# Reading a minibinder interface on a replication-associated protein

The binder covers a mostly helical surface, with leucines and aromatic rings set among polar side chains, on a replication-associated protein ORF2/G2P domain-containing protein from Gammaproteobacteria. All structures and binding effects here are computed, and experiments would be needed to confirm them.

Target sequence: MSLAESDEQLCQLLTTQFNQSGVRLQSQAYADLLRRSSWQQFWTLTFRPTNSGSNGSMHPEAADKAFRFFVSSINRSLYGRVWSKRSHCGIQWARGQEWHRDGRLHFHAVVAAPDEDINRLMSRYEWHEFWYREFGRNRIEAPRSQMDITGYVSKYVSKGGEVDVSRNFGAWVPPKIDYSPRPEQGALITGDSGK

Starting 88-residue minibinder: GLKFKPDPNAKLKPLNPADQVGVDTAVRSTLEFLEKYKGRYDPRNEDVVAIATETFLKVTGFDRNGIKTPDYKNVALSIYQEVLRRVA

A model of the two together, with the target as the first chain:
Amino acid sequence: MSLAESDEQLCQLLTTQFNQSGVRLQSQAYADLLRRSSWQQFWTLTFRPTNSGSNGSMHPEAADKAFRFFVSSINRSLYGRVWSKRSHCGIQWARGQEWHRDGRLHFHAVVAAPDEDINRLMSRYEWHEFWYREFGRNRIEAPRSQMDITGYVSKYVSKGGEVDVSRNFGAWVPPKIDYSPRPEQGALITGDSGK
Amino acid sequence: GLKFKPDPNAKLKPLNPADQVGVDTAVRSTLEFLEKYKGRYDPRNEDVVAIATETFLKVTGFDRNGIKTPDYKNVALSIYQEVLRRVA
Repeated sequence: MSLAESDEQLCQLLTTQFNQSGVRLQSQAYADLLRRSSWQQFWTLTFRPTNSGSNGSMHPEAADKAFRFFVSSINRSLYGRVWSKRSHCGIQWARGQEWHRDGRLHFHAVVAAPDEDINRLMSRYEWHEFWYREFGRNRIEAPRSQMDITGYVSKYVSKGGEVDVSRNFGAWVPPKIDYSPRPEQGALITGDSGK
Repeated sequence: GLKFKPDPNAKLKPLNPADQVGVDTAVRSTLEFLEKYKGRYDPRNEDVVAIATETFLKVTGFDRNGIKTPDYKNVALSIYQEVLRRVA
């Protein structure tokens, strides 16, 4: 076996190992860190069936693109077209995925903005409507306490053993925020799952 | 491997907590691989460890999109040196 073939086999075996166990171990190790972070929003994002879908379910790669489009759209709105070149590189997020009994993929995410509470920077109502028009039902919620954050991460984000995190996770520490009620929040956006 | 030329003696900088989680995970998963394949790959082979370090960073996305962590090189060296220390 040539040296190039041996290195290629090694890379393939390592890739398989790390996709199976490395990602799982990383997600498990992140769980404690995520629970202690000062997250500012909880996202529950779902997808309506498509008219052309074979079984009505969105493919995981298309769902991931939708999620990243949503994040990118928010970042552009908050930080401008070149948000990715800002020192903070946009909002931080950690995302878990879940398959429901009907076979539909759901995303759960925790989100934080740099320097300020994201709930003072964006309208939850407007971005709820954005996801609803584009993709389906959703909830964008604000935590009431650190206990809410701990519970949400444990129950929804880290539960499935695989967590995806934004590239800038760890690059800065989200600010400690006051979880008191926020008067800018519309009554229509929390708890409403939309149709 | 061709992008990563590790210096086993390079001075390491402190890691932020998220990068430390990544390093710890990479070390554990690499050691599991090396134990599983010890009859096929020499766990003390520096090239094997370097390839494993680079592969972990690619798979987990540290190498994707020009990773915005302040110190990709420090993370890679941290993984590489710790694995070598443990297999010595």

Each variant is compared with the parent sequence, meaning the best design so far. Swaps are always in the binder, and target residues are identified as such.

## The paired helices across the leucine-rich face

The first variant combines K36N, where the lysine grazes target Q17 from helix 1, with I51M, where the isoleucine rests on target D7 and L10 from helix 2. Predicted binding is stronger, and both swaps enter the parent sequence. M51 keeps the old contacts and extends to target C11 and L14, while N36 still only grazes its neighbor. Methionine's longer, flexible chain is a plausible cause, though the swaps are not tested separately.

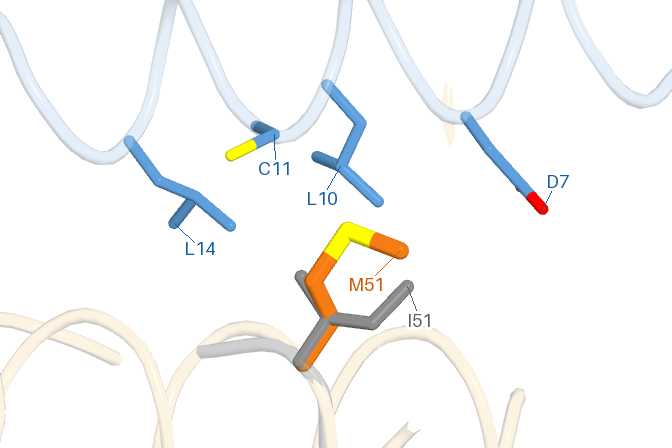
I51M beside target D7, L10, C11 and L14, with the old binder overlaid on the new pose, the old side chain gray, the new one orange and target residues blue. Dashes in these pictures mark polar contacts in a single prediction; the discussion ignores those that don't recur across predictions.

Next come V21F, R28D, R40I and T69I. In helix 1, V21 nestles against target A29, Y30 and L33, and R28 brushes target L25. In the loops, R40 hydrogen-bonds to target Q9 and T69 skims target E162. This set makes predicted binding much weaker. The binder shifts, F21 manages only a glancing contact with target L25, and the hydrogen bond disappears. The ring may be too large for the valine's site, but the other swaps could share the blame.

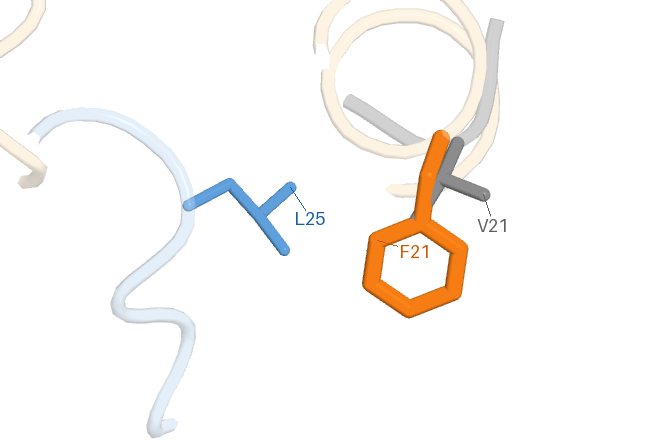
V21F near target L25, with the old binder overlaid on the new pose.

Another variant carries P17S, R28Y, F33D and Y41R. P17 lies against target F169, R28 brushes target L25, F33 covers target L10, L13, L14 and Q17, and Y41 meets target L10 and L13. Predicted binding is far weaker. The binder cannot be placed reliably, so there are no new contacts to read. Putting charges where aromatic rings covered leucines probably costs important hydrophobic packing.

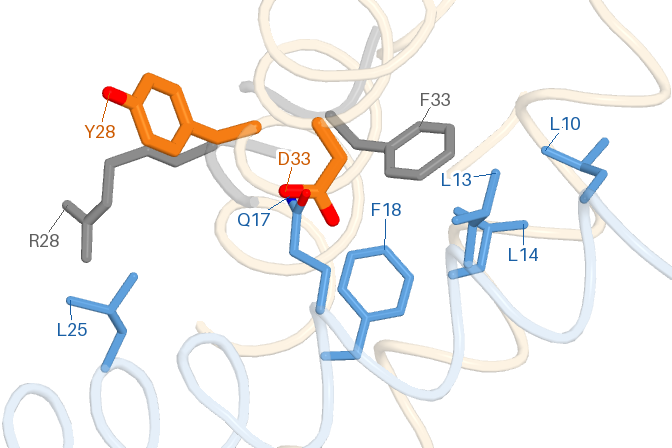
F33D and R28Y overlaid on the parent's pose, near target L10, L13, L14, Q17, F18 and L25.

In helix 2, M51I is paired with F56Y. The methionine spans target D7, L10, C11 and L14, while the phenylalanine touches target F18, G22 and Q26. The pair gives weaker predicted binding. Y56 gains a hydrogen bond to target Q26, but the pose moves, I51 no longer reaches target C11 or L14, and T60 leaves target Q26. In this setting, the new bond apparently does not repay the lost packing.

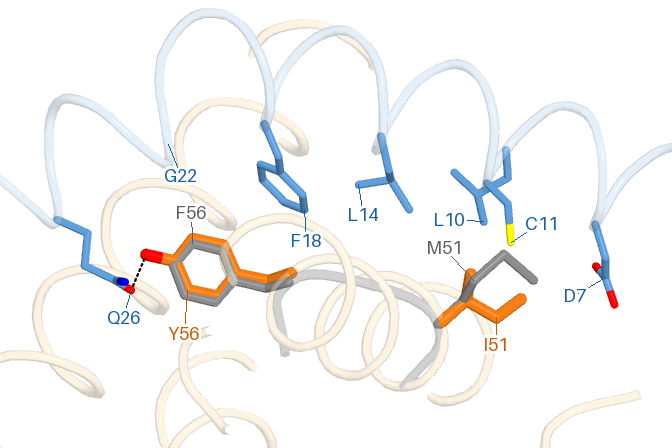
M51I and F56Y with target C11, L14, F18 and Q26 among their neighbors, the old binder overlaid on the new pose.

## Around target Q26 and Y30

T25H changes a helix 1 threonine seated on target L25 and Q26, and P70H changes a helix 3 proline with no lasting target contact. Together they leave predicted binding much weaker. H25 actually adds contact with target A29 and a hydrogen bond to the backbone of target L25, while H70 stays unengaged, so the contacts do not explain the drop. Burying a larger polar ring could be costly, as could losing a proline that shapes the binder.

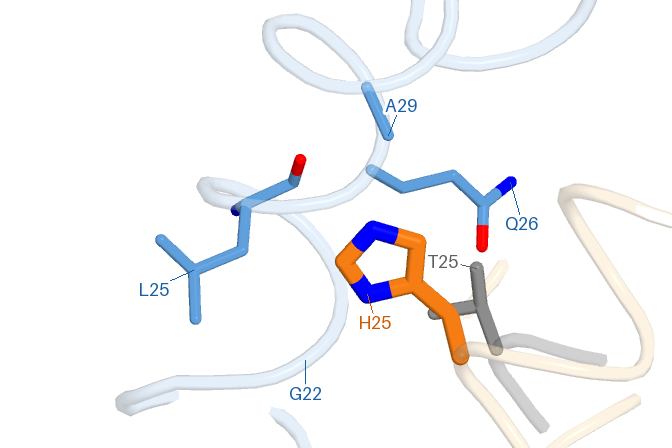
T25H beside target G22, L25, Q26 and A29.

T69S alone trims a methyl group from the loop residue that skims target E162. Predicted binding is essentially unchanged, and the parent sequence stays. S69 has no persistent partner, suggesting that the light contact contributes little.

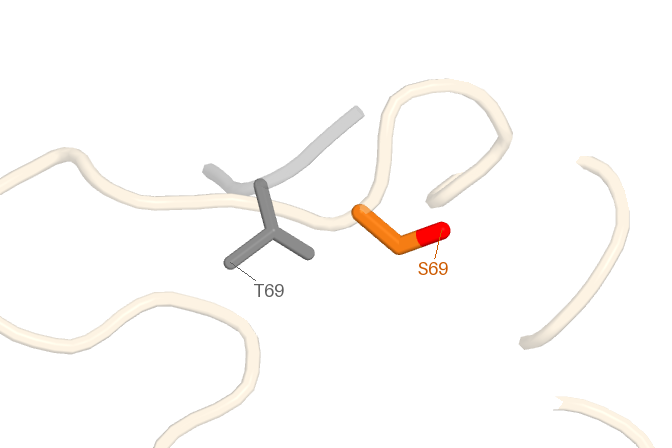
T69S, with the old binder overlaid on the new pose and no target residue close enough to draw.

G22V adds a side chain in helix 1 where glycine just reaches target Y30. This single swap makes predicted binding stronger and is carried forward. V22 lightly touches target Q26 and Y30, and binder I67 picks up target E61. Valine may fill a little empty space, and replacing flexible glycine may also steady the helix.

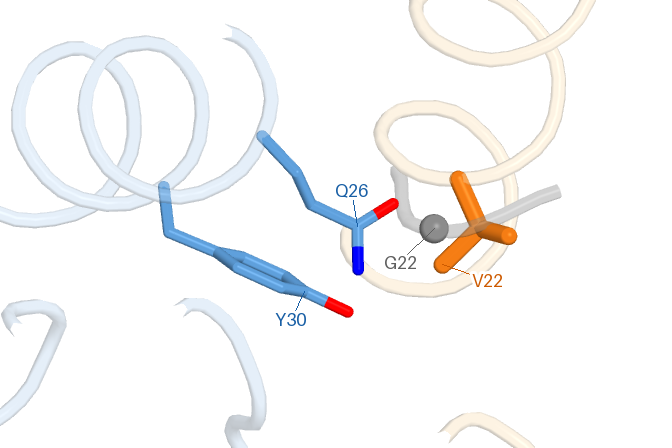
G22V next to target Q26 and Y30.

The next pair is T25S, at the threonine on target L25 and Q26, and N65V, at a loop asparagine leaning on target P60. Here predicted binding is weaker. S25 keeps target Q26 but loses target L25, V65 finds no stable partner, and binder I67 leaves target E61. Taken with the histidine variant, this hints that threonine's size suits position 25, although neither variant isolates it.

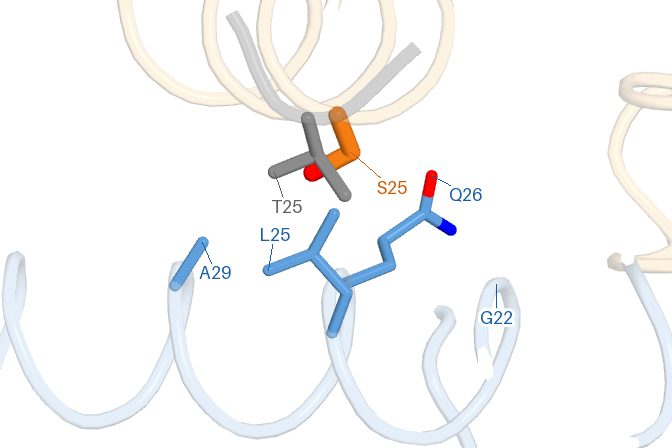
T25S facing target G22, L25, Q26 and A29.

## Along the target's N-terminal helix

T55R replaces a helix 2 threonine lying on target L14, T15 and F18, while N65W replaces the asparagine at target P60. The result is far weaker predicted binding. In a shifted pose, R55 meets target C11, L14 and F18, W65 moves onto target Q26 and Y30, and binder T60 loses target V23 and Q26. Either bulky newcomer might be levering the helices out of a close fit.

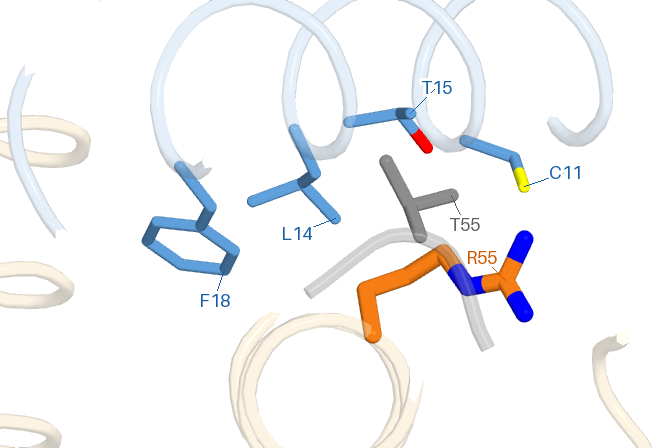
T55R among target C11, L14, T15 and F18.

R40H and A52V alter the arginine bonded to target Q9 and a helix 2 alanine tucked against target L14. Predicted binding comes out much weaker. H40 trades the hydrogen bond for contact with target M1. V52 adds target F18, but its neighbors V48, M51 and T55 lose target L10, L14 and T15, respectively. That pattern suggests valine acts as a wedge, though the missing hydrogen bond may matter too.

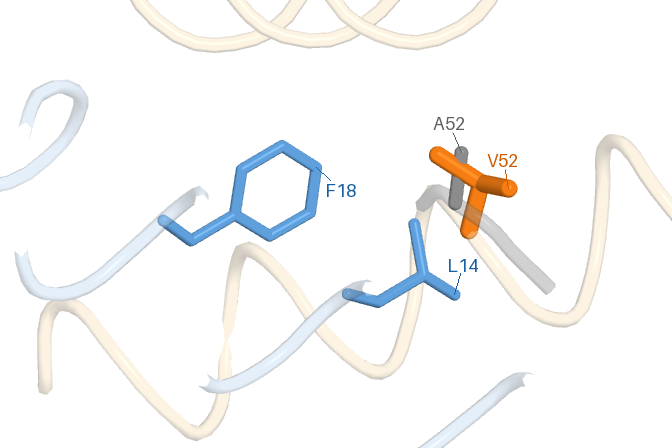
A52V against target L14 and F18.

K3N changes a loop lysine that flanks target D7 loosely, and R40K changes the hydrogen-bonding partner of target Q9. Predicted binding holds about level, and neither swap is kept. N3 has no regular target contact, while K40 preserves the bond. A long, positively charged donor seems sufficient here, whether lysine or arginine.

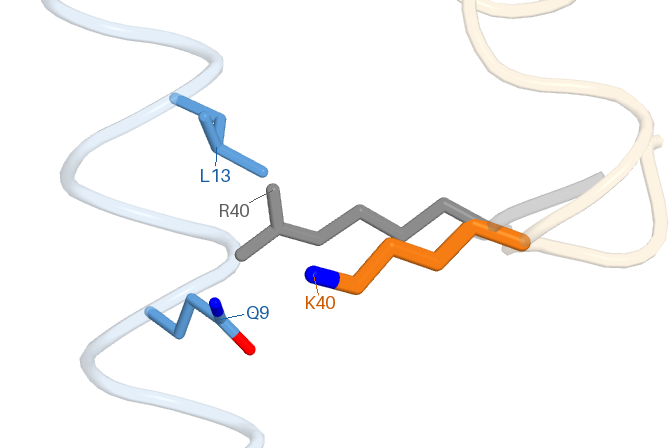
R40K near target Q9 and L13.

## Helix 2 and the target's acidic strand

M51I now comes with D71R. The methionine covers target D7, L10, C11 and L14, whereas the helix 3 aspartate has no consistent target contact. Predicted binding is stronger, so both swaps join the parent sequence. I51 again gives up target C11 and L14. R71, despite nearby target R95, forms salt bridges with target E162 and D164 and a hydrogen bond to the backbone of target V163. Binder N16 and A18 also gain contacts on that strand. Offering a positive charge to an acidic patch probably outweighs any packing lost at position 51.

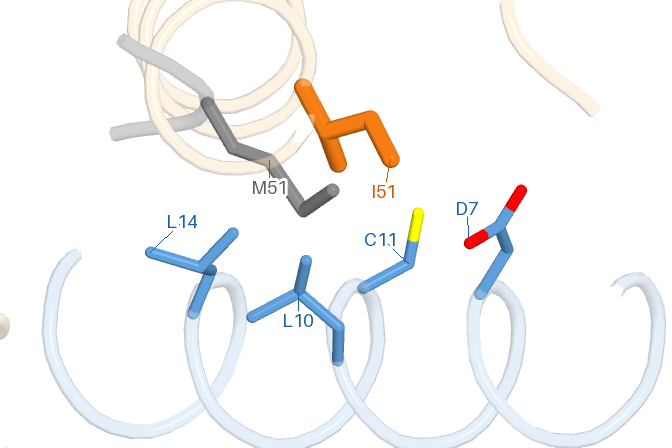
M51I beside target D7, L10, C11 and L14.

A broader variant combines D47R, F56Y and T60V in helix 2 with N65I in the following loop. In the parent, D47 has no firm partner, F56 touches target F18 and G22, T60 meets target V23 and Q26, and N65 now rests on target W99. The combination yields stronger predicted binding and is carried forward whole. R47 lies against target L3 and forms a salt bridge with target D7. Y56 keeps target F18 and hydrogen-bonds to target Q26, V60 retains the threonine's contacts, and I65 meets target E162. Charge pairing and a more hydrophobic neighbor for target V23 could both help. F56Y also appears in an earlier variant with weaker predicted binding, so its own contribution is uncertain.

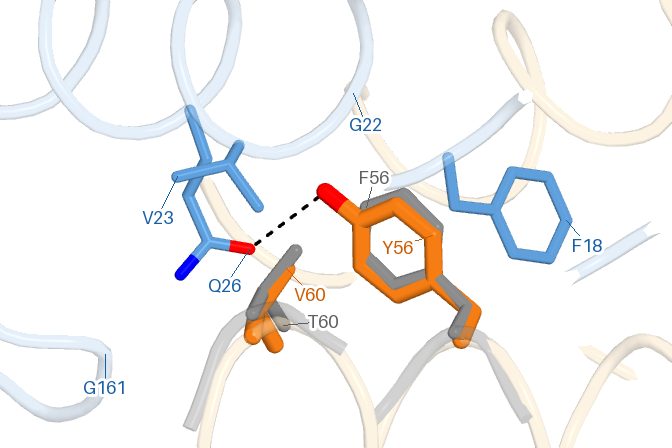
T60V and F56Y with target F18, G22, V23, Q26 and G161.

V60P and F62D replace the valine on target V23 and Q26 and a loop phenylalanine against target E162. With these, predicted binding is weaker. P60 touches target N19 instead, D62 meets target W99, and binder V59 loses target T15 and N19. Proline may distort the end of helix 2, and aspartate may be unwelcome near the acidic strand.

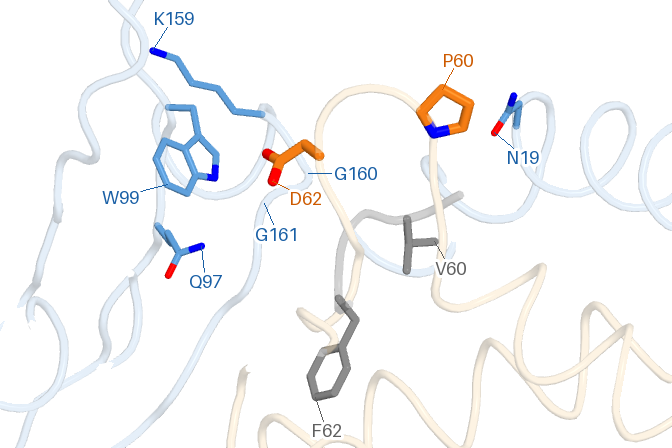
F62D and V60P near target N19, Q97, W99 and K159 to G161, with the old binder overlaid on the new pose.

## Polar partners around the hydrophobic face

K11P alters a loop lysine that makes no sustained target contact, and P17E alters the helix 1 proline on target L33 and F169. There is no appreciable change in predicted binding, and the parent sequence stands. P11 remains unengaged, while E17 keeps the proline's contacts and adds a salt bridge to target R36. An ion pair at the rim may earn little because water competes for both charges.

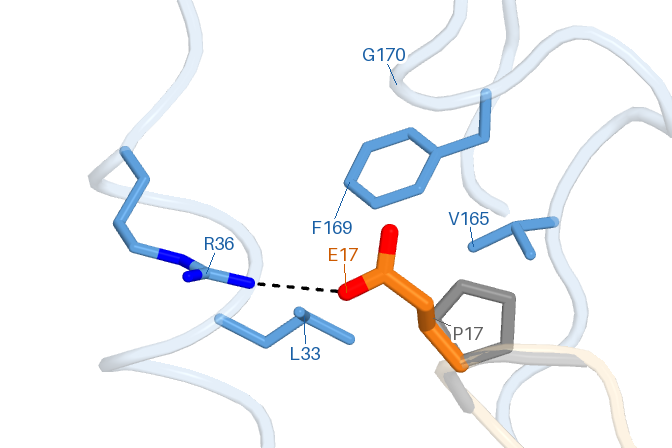
P17E among target L33, R36, V165, F169 and G170.

R47Y and Y56H replace the arginine that touches target L3 and pairs with target D7, and the tyrosine that rests on target F18 and bonds to target Q26. Predicted binding stays about the same, so the swaps are not adopted. Y47 hydrogen-bonds to target D7, and H56 keeps target F18 without the bond to target Q26. Unless the effects cancel, neither the salt bridge nor the hydroxyl at position 56 looks essential.

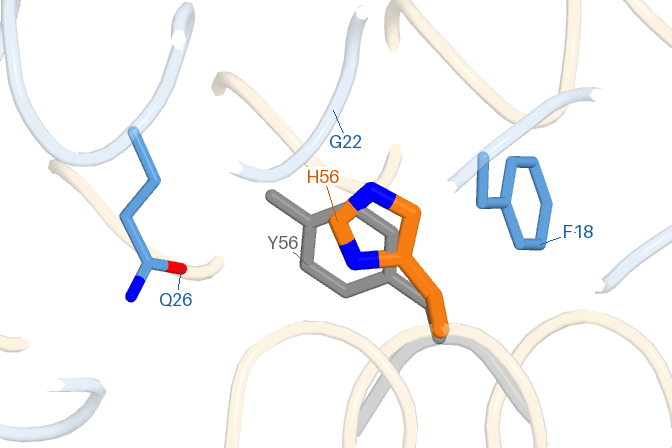
Y56H beside target F18, G22 and Q26.

## The whole interface

The best design of the series carries G22V, K36N, D47R, F56Y, T60V, N65I and D71R, with position 51 back at isoleucine. Its predicted binding is much stronger than that of the starting design, and its interface is modelled with confidence.

Best sequence: GLKFKPDPNAKLKPLNPADQVVVDTAVRSTLEFLENYKGRYDPRNERVVAIATETYLKVVGFDRIGIKTPRYKNVALSIYQEVLRRVA

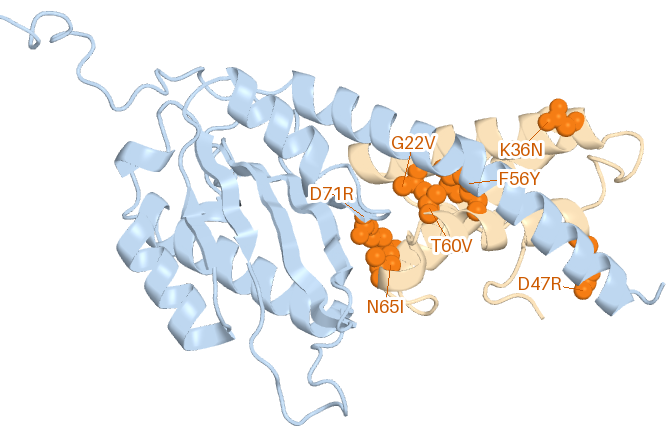
The whole final complex, with the target pale blue, the binder pale orange and side chains that differ from the start shown as orange spheres.

The predictions favor a closely fitting, largely hydrophobic center, although most of the evidence comes from combined swaps. Aromatic F33 and Y41 cover the leucines of the target's N-terminal helix, while small A52 and T55 sit against target L14. Position 56 presents a ring to target F18, with some latitude in which ring, and position 51 can take isoleucine or methionine. Compact V21, V22, T25 and V60 suit the surface around target Q26 and Y30.

Around that center, the predictions favor polar groups matched to their neighbors: arginine at 71 for target E162 and D164, arginine or lysine at 40 for target Q9, and a salt bridge or hydrogen bond from 47 to target D7. They argue against extra bulk at 21, 25, 52 and 55, charges replacing the aromatics at 33, 41 and 62, and proline at 60. An added contact is most promising when the surrounding packing survives it.